Scientist: The target is an SH3b domain-containing protein from Cyanophyceae: MTLDKLRSAFLLSTFALAALASLGTPVFARGISTLKAADPNTRINVRTQPTIKSSAPQYGLPGDKVEVIKCVQDKDTKNSDLNWCEVKFVKSKAVGWIRSDFIIFADGGE

The starting nanobody is: QVQLQESGGGLVQAGGSLRLSCAASGSISSSAQMGWYRQAPGKQREFVAISGRGFIYYAGSVKGRFTISRDNAKNTVYLQMNSLEPEDTAVYYCNVLKGVRRYWGQGTQVTVSA

Predicted complex (target, then binder):
């Protein structure tokens, strides 16, 4: 068995691994996420539906800890890069929808 | 579909600096959320810094030492890491949030020696 055959086999396996990295993963992450806003005094609306047109009977604050349940594509703006996530507040156990620009998502190693 | 490629990792002594880069291929809005997470051996991946629509956030452990910046013309996000400590040793991952999908790079190793 020649060195050239070993080198060729090694190179082929490295190319195969690189192709799998491009797919992306679903938005929601396991673990505890944190609410944030540009203004630290912002009351972050917690909404009944994943849209700015729904009522916001509750609010969160920057720094609040939440568990993200699921996320859906934002449809309020055409071609939005945003989504809406249903969250459960760690302290109050409240559940509702928050737009993704208010969420720093945890990565639970998924 | 988005591909992310990190670069700029390496070995550095405590107190040193490194600048990480993450170039994105594909169509990404200039206001899309891009950021950095890191994973030390045996630990969960953790938040480091994120740049989004009208905001920048840092983990408390890196605030004041790390600076995230962005070149939207190049679809590139940067992490300037100053005053590095051994506790900063990890694989650093770039990510971008586009719609309901989060995309990750392959990671770049940062090792800070005492």

Colleague: All structures and binding changes here are computed predictions, not laboratory measurements.

Scientist: Does Gly54Leu, in the binder's CDR2 loop, reduce predicted affinity?

Colleague: No, it stays about the same. The starting design has no reliable placement on the target. Leu54 makes a backbone-to-backbone hydrogen bond with target Ala38 and rests against Asp101 and Phe102, but without a clear benefit. The starting design remains the parent, the best so far, on which we build.

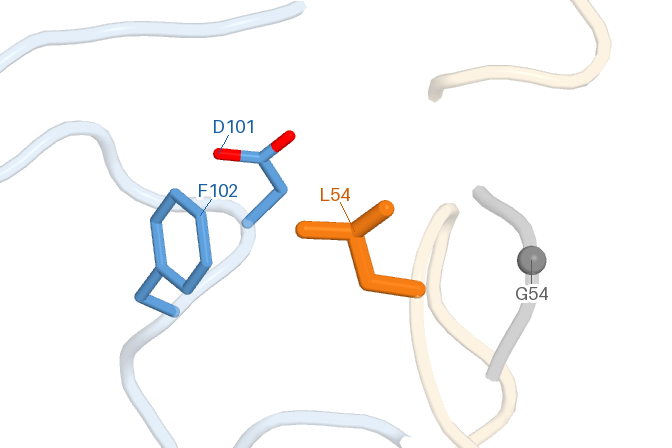
Gly54Leu, with the old side chain gray, the new one orange, and target Asp101 and Phe102 blue. Here and below, any dashes link polar atoms that lie close in one sampled model; some don't hold up in repeat predictions, and the text doesn't count them.

Scientist: Would Tyr57Ala in CDR2 with Arg102Ala in CDR3 be a gain or a loss?

Colleague: A predicted gain, and this candidate becomes the parent. It takes a defined position, with Ala57 grazing target Lys36 and Ile104, and Ala102 against target Gly109. Removing bulky side chains may let the binder settle closer, though neither substitution can be credited alone.

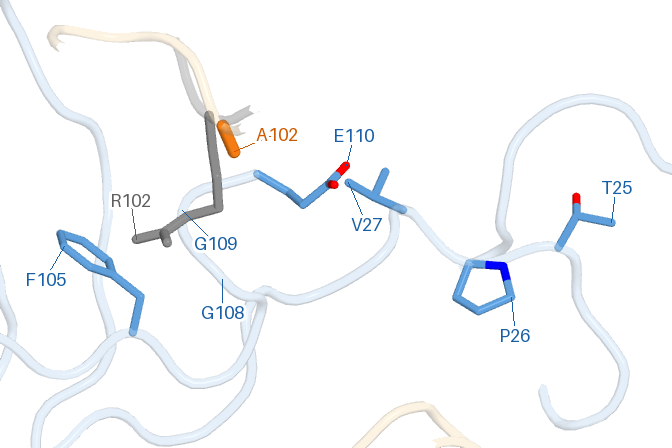
Arg102Ala, with target Thr25 to Val27, Phe105 and Gly108 to Glu110.

Scientist: Is Ser29His in CDR1 with Asn95Gln in CDR3 better, worse or a tie?

Colleague: Far worse, in the prediction. The parent's Ser29 brushes target Asp81, while its Asn95 hydrogen-bonds to the backbone of target Gly108. Both replacements are larger and might fit poorly, but the candidate cannot be placed well enough to tell.

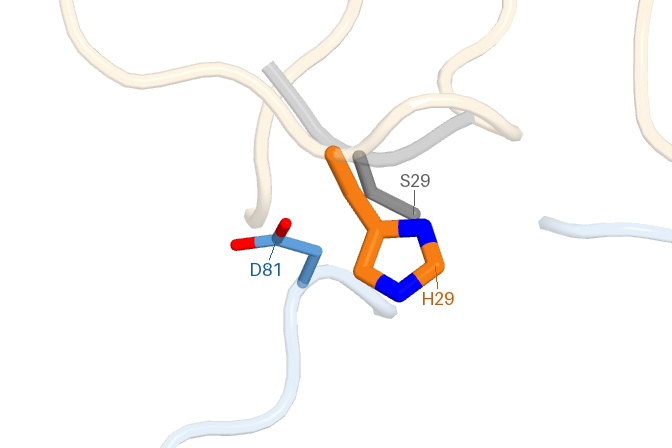
Ser29His laid onto the parent's pose, with target Asp81.

Scientist: Would a candidate with Arg53His in CDR2 and Gly99His in CDR3 outcompete the parent?

Colleague: No, it is predicted to lose. Arg53 forms a salt bridge with target Asp101, despite lying near the like-charged target Arg99, whereas His53 makes no consistent contact. His99 keeps glycine's backbone bonds to target Asp81 and Asn83 and adds contacts with Gln73 and Ser80. The lost salt bridge is a plausible cause, but it isn't isolated.

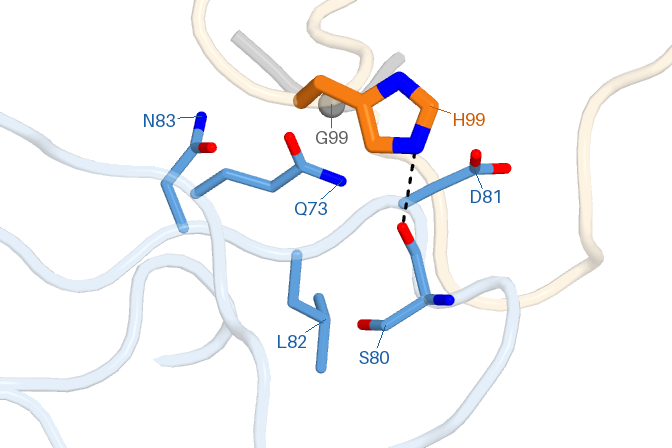
Gly99His, with target Gln73 and Ser80 to Asn83.

Scientist: Is Phe55Ile in CDR2 with Leu97Val in CDR3 enhancing, neutral or detrimental?

Colleague: Strongly detrimental to modelled affinity, leaving no dependable pose. In the parent, Phe55 lies against target Lys36, Ala37 and Ile104, and Leu97 against target Phe105. The replacements remain hydrophobic but are smaller and branch nearer the backbone, so they may not reach those surfaces.

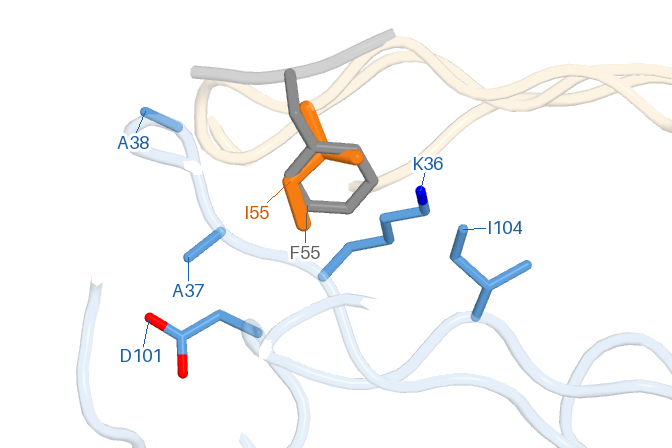
Phe55Ile laid onto the parent's pose, with target Lys36, Ala37 and Ile104.

Scientist: Should I expect Ala102Thr in CDR3 to boost binding?

Colleague: No, expect about the same. Alanine rests against target Gly109, while threonine hydrogen-bonds to the backbone of Gly108 and Gly109. Those bonds may only repay the cost of taking its hydroxyl out of water. The parent keeps alanine.

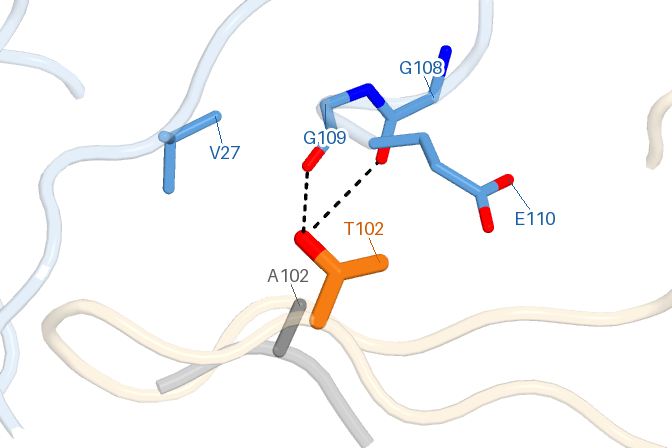
Ala102Thr, with target Val27 and Gly108 to Glu110.

Scientist: Does Ala57Met in CDR2, with Leu97Phe and Ala102Glu in CDR3, reduce affinity?

Colleague: Yes, predicted affinity falls sharply, and the placement becomes uncertain. In the parent, Ala57 skims target Lys36 and Ile104, Leu97 meets target Phe105, and Ala102 meets target Gly109. All three grow, and glutamate may bring negative charge near target Asp107 and Glu110. Crowding or repulsion could be responsible.

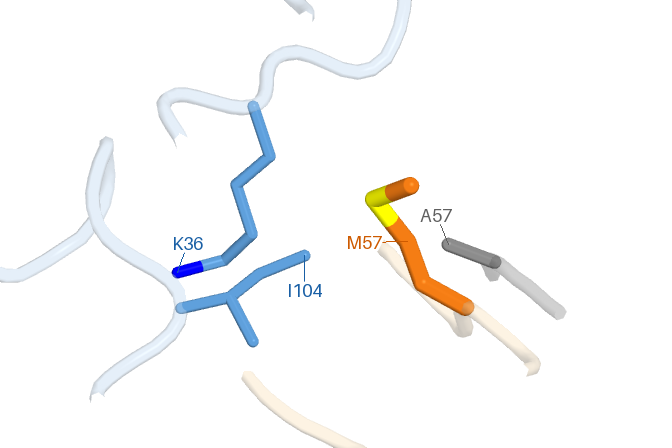
Ala57Met, with target Lys36 and Ile104.

Scientist: Would Leu97Asn with Ala102Glu be a gain or a loss?

Colleague: A large predicted loss, with no trustworthy pose. Polar asparagine probably substitutes poorly for leucine against the ring of target Phe105, and glutamate again replaces the alanine beside Gly109 in the target's acidic tail. Either could hurt.

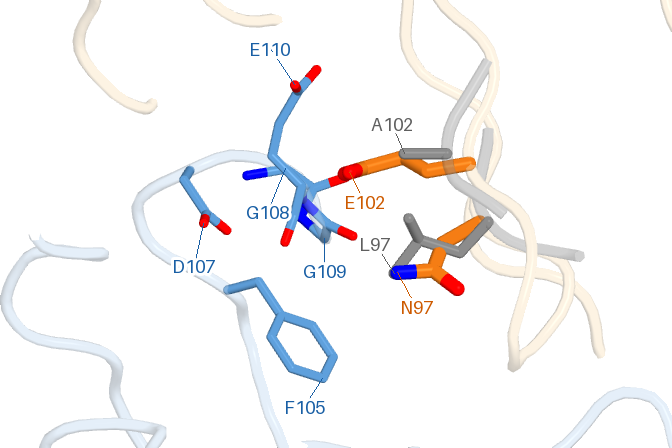
Ala102Glu and Leu97Asn laid onto the parent's pose, with target Phe105 and Asp107 to Glu110.

Scientist: How would you tag Asn95Arg, Leu97Thr and Gly99Ile together, all in CDR3: better, worse or tie?

Colleague: Worse, as modelled. Arg95 preserves the bond to target Gly108, and framework Arg45 gains one to target Asp107. But Thr97 gives up target Phe105 and only grazes Asp81. Ile99 meets target Gln73 and keeps the bond to Asn83, yet loses the one to Asp81. Binder Ala102 also leaves target Gly109. The lost contacts seem to outweigh the additions.

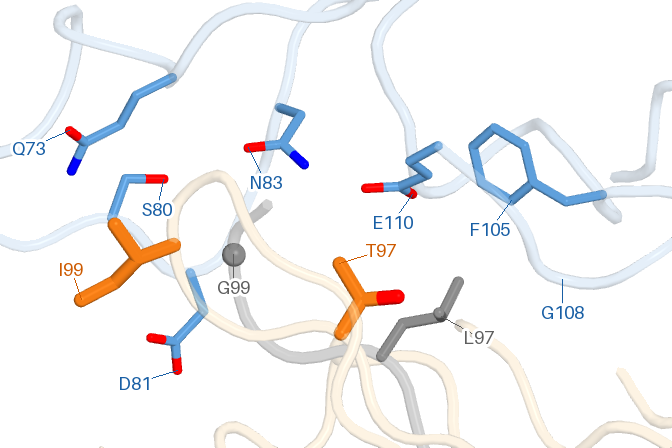
Gly99Ile and Leu97Thr, with target Gln73, Asp81, Asn83 and Phe105.

Scientist: Would Asn95Gln alone outcompete the parent?

Colleague: No, it is expected to lose, though less heavily than when paired with Ser29His. Glutamine keeps the packing and hydrogen bond at target Gly108, and binder Arg45 gains a bond to target Asp107. However, binder Val100 and Ala102 lose their packing with target Asn83 and Gly109, respectively. The longer amide may keep its bond at the expense of the loop's fit.

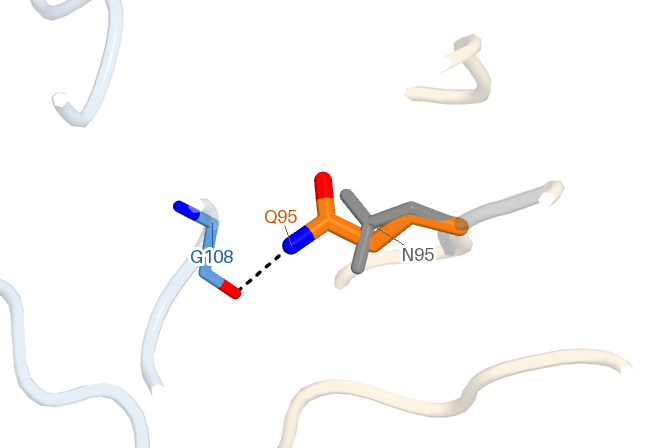
Asn95Gln with target Gly108, the parent laid onto the new pose.

Scientist: How would you classify Asn95Tyr: enhancing, neutral or detrimental?

Colleague: Neutral in the prediction, so size alone doesn't explain the glutamine result. Tyrosine stays against target Gly108 without the hydrogen bond, and binder Ala102 loses target Gly109. In apparent compensation, binder Leu97 and Val100 engage target Val27, and binder Arg101 meets target Thr25. The parent stands.

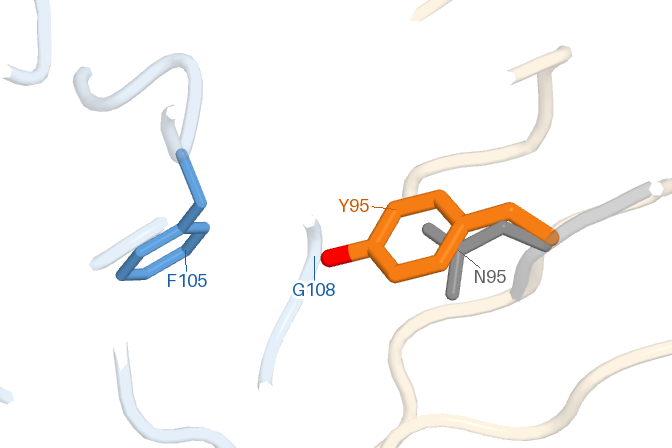
Asn95Tyr with target Phe105 and Gly108, the parent laid onto the new pose.

Scientist: Should I expect a boost from Gln33Thr in CDR1 with Phe55Val in CDR2?

Colleague: No, expect a steep decline, with no settled placement. The parent's Gln33 hydrogen-bonds to the backbone of target Ser100 and Ile103, which threonine may be too short to reach. Valine also offers less surface than phenylalanine to target Lys36, Ala37 and Ile104.

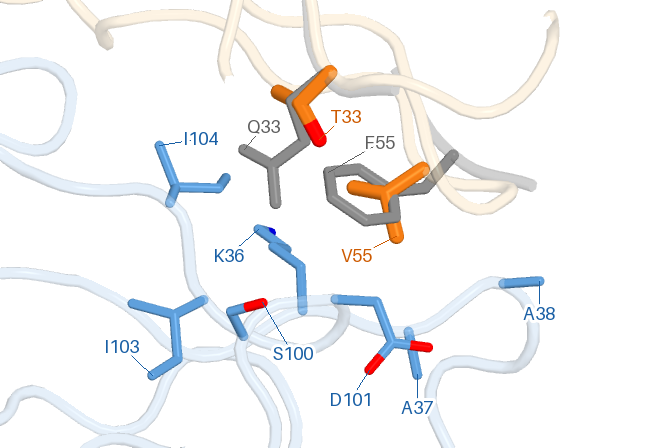
Phe55Val and Gln33Thr laid onto the parent's pose, with target Lys36, Ser100, Ile103 and Ile104.

Scientist: Does Gln33Met with Ala102Leu reduce affinity?

Colleague: Yes, computed affinity drops greatly, and no convincing pose emerges. Methionine has roughly glutamine's length but lacks the amide that bonds to the target backbone. Leucine might also crowd target Gly109, where alanine fits. The two effects can't be separated.

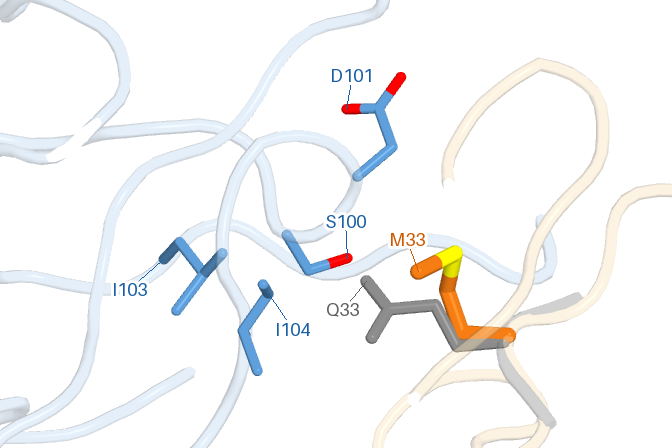
Gln33Met laid onto the parent's pose, with target Ser100, Asp101, Ile103 and Ile104.

Scientist: Is Gln33Val with Lys98Asn in CDR3 a gain or a loss?

Colleague: A large predicted loss, again without a reliable placement. Lys98 only brushes target Asp81, while valine cannot supply Gln33's side-chain hydrogen bonds. The repeated losses suggest that this glutamine matters, although each comes with a second substitution.

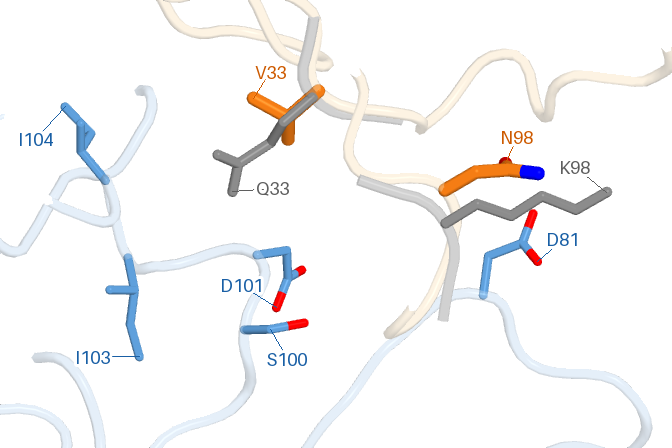
Gln33Val and Lys98Asn laid onto the parent's pose, with target Asp81, Ser100 and Ile103.

Scientist: Better, worse or tie for Gly54Asp in CDR2?

Colleague: Better, by prediction, and it becomes the parent. Glycine hardly reaches target Ala38, whereas aspartate sits against it. No salt bridge appears, and leucine also reaches Ala38 without benefit in the starting design, so the contacts don't fully explain the gain.

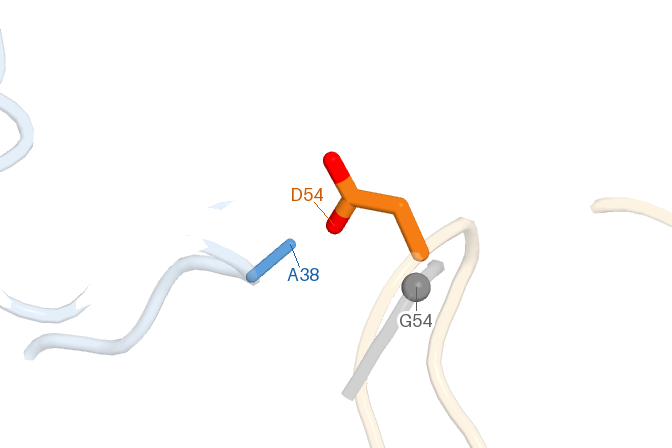
Gly54Asp, with target Ala38.

Scientist: Would Ser31Thr, Phe55Asp and Leu97Phe, one in each CDR, outcompete this parent?

Colleague: Yes, that candidate is predicted to win, and all three carry forward. The binder shifts on the target. Where Phe55 lies against target Lys36, Ala37 and Ile104, Asp55 forms a salt bridge with Lys36 and touches Ala38. Phe97 keeps leucine's contact with target Phe105 and trades Gly109 for Val27 and Gly108. Thr31 grazes target Asp81 and Leu82, where serine has no consistent contact.

Elsewhere, binder Gln33 gains a hydrogen bond to target Lys36, and framework Tyr37 meets target Asp107. Binder Ile50 leaves target Ile104, while binder Arg53 loses both its salt bridge to target Asp101 and its closeness to the positive Arg99. Charge pairing may offer what isoleucine and valine at position 55 cannot, but the gain belongs to the combination. Leu97Phe also appears in an earlier heavy loss, so its context seems to matter.

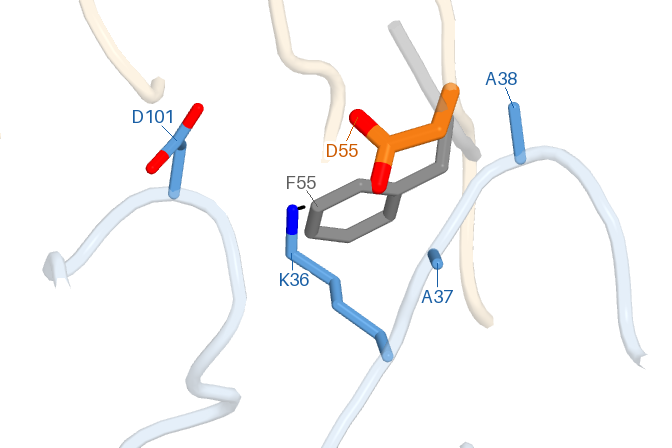
Phe55Asp with target Lys36 to Ala38 and Asp101, the previous parent laid onto the new pose.

Scientist: Is Ile50His in CDR2 enhancing, neutral or detrimental?

Colleague: Severely detrimental to predicted binding, leaving the pose unresolved. Ile50 lies against target Lys36, the partner of binder Gln33 and Asp55. A polar ring may suit the lysine's hydrocarbon stem poorly and disturb that cluster.

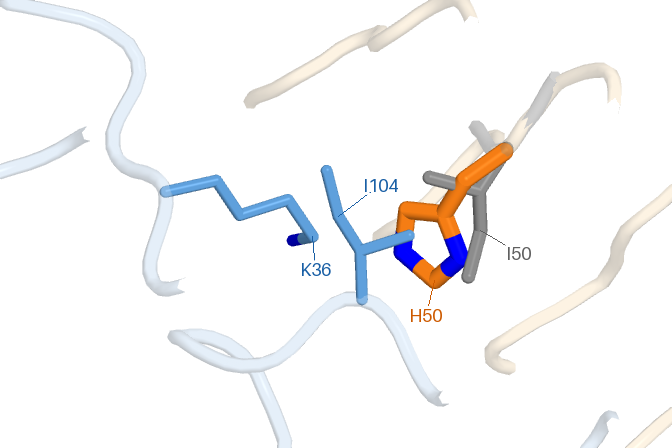
Ile50His, with target Lys36 and Ile104.

Scientist: Should I expect Lys98Ser with Ala102Leu, both in CDR3, to boost binding?

Colleague: No, expect a large decline and no clear placement. Lys98 only skims target Asp81, but Ala102 now hydrogen-bonds through its backbone to target Thr25. Leucine might obstruct that close approach, though losing the lysine's charge could also contribute.

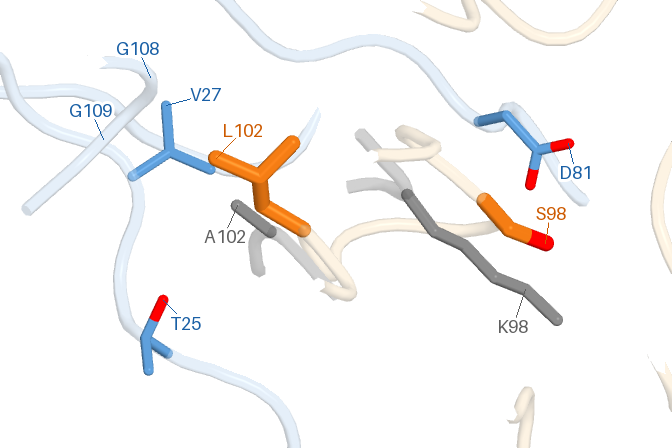
Ala102Leu and Lys98Ser laid onto the parent's pose, with target Thr25, Val27, Asp81 and Gly109.

Scientist: Does Thr31Ser in CDR1 reduce affinity?

Colleague: No, predicted affinity is about unchanged, and the parent keeps threonine. Both residues lightly touch target Asp81 and Leu82. This reversal suggests that the earlier gain comes from Phe55Asp, Leu97Phe or both.

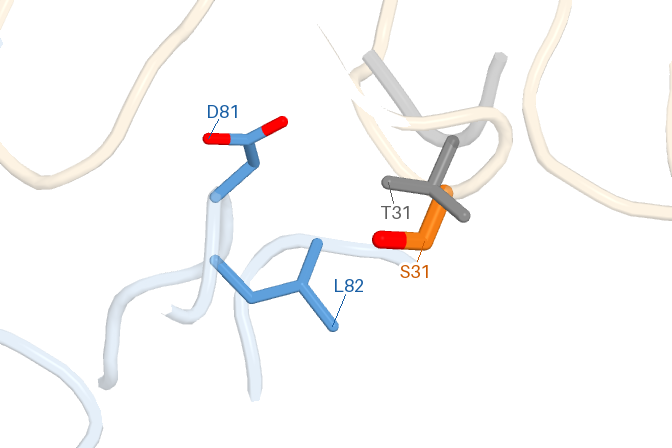
Thr31Ser, with target Asp81 and Leu82.

Scientist: Which design is best overall?

Colleague: The one carrying Ser31Thr, Gly54Asp, Phe55Asp, Tyr57Ala, Leu97Phe and Arg102Ala. It is predicted to bind far better than the starting design, with moderate confidence in its interface. Its sequence is: QVQLQESGGGLVQAGGSLRLSCAASGSISSTAQMGWYRQAPGKQREFVAISGRDDIAYAGSVKGRFTISRDNAKNTVYLQMNSLEPEDTAVYYCNVFKGVRAYWGQGTQVTVSA

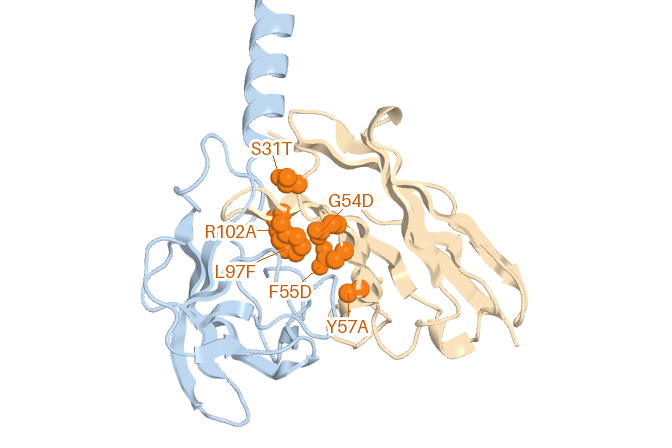
The final complex, with the target pale blue, the binder pale orange, and side chains that differ from the start as orange spheres.

Scientist: What does this target want from a binder?

Colleague: The predictions favor surrounding target Lys36 with an acid at binder position 55, a hydrogen-bonding glutamine at 33 and a hydrophobic isoleucine at 50. They also favor aspartate at 54, the only gain from a lone substitution.

In CDR3, they favor a substantial hydrophobic side chain at 97, with phenylalanine reaching target Val27 and Phe105. That loop's backbone matters too: Gly99 bonds to target Asp81 and Asn83, Val100 to target Val27, and Ala102 to target Thr25. Framework Tyr37, Arg45, Phe47 and Trp104 hold the target's stretch from Ile104 to Glu110, though no candidate tests them.

Small residues look preferable at binder positions 57 and 102. The predictions argue directly against histidine at 50 and glutamine at 95. Less certainly, because the substitutions come in combinations, they discourage replacing Gln33, putting isoleucine or valine at 55, making 97 smaller or polar, and placing leucine or glutamate at 102.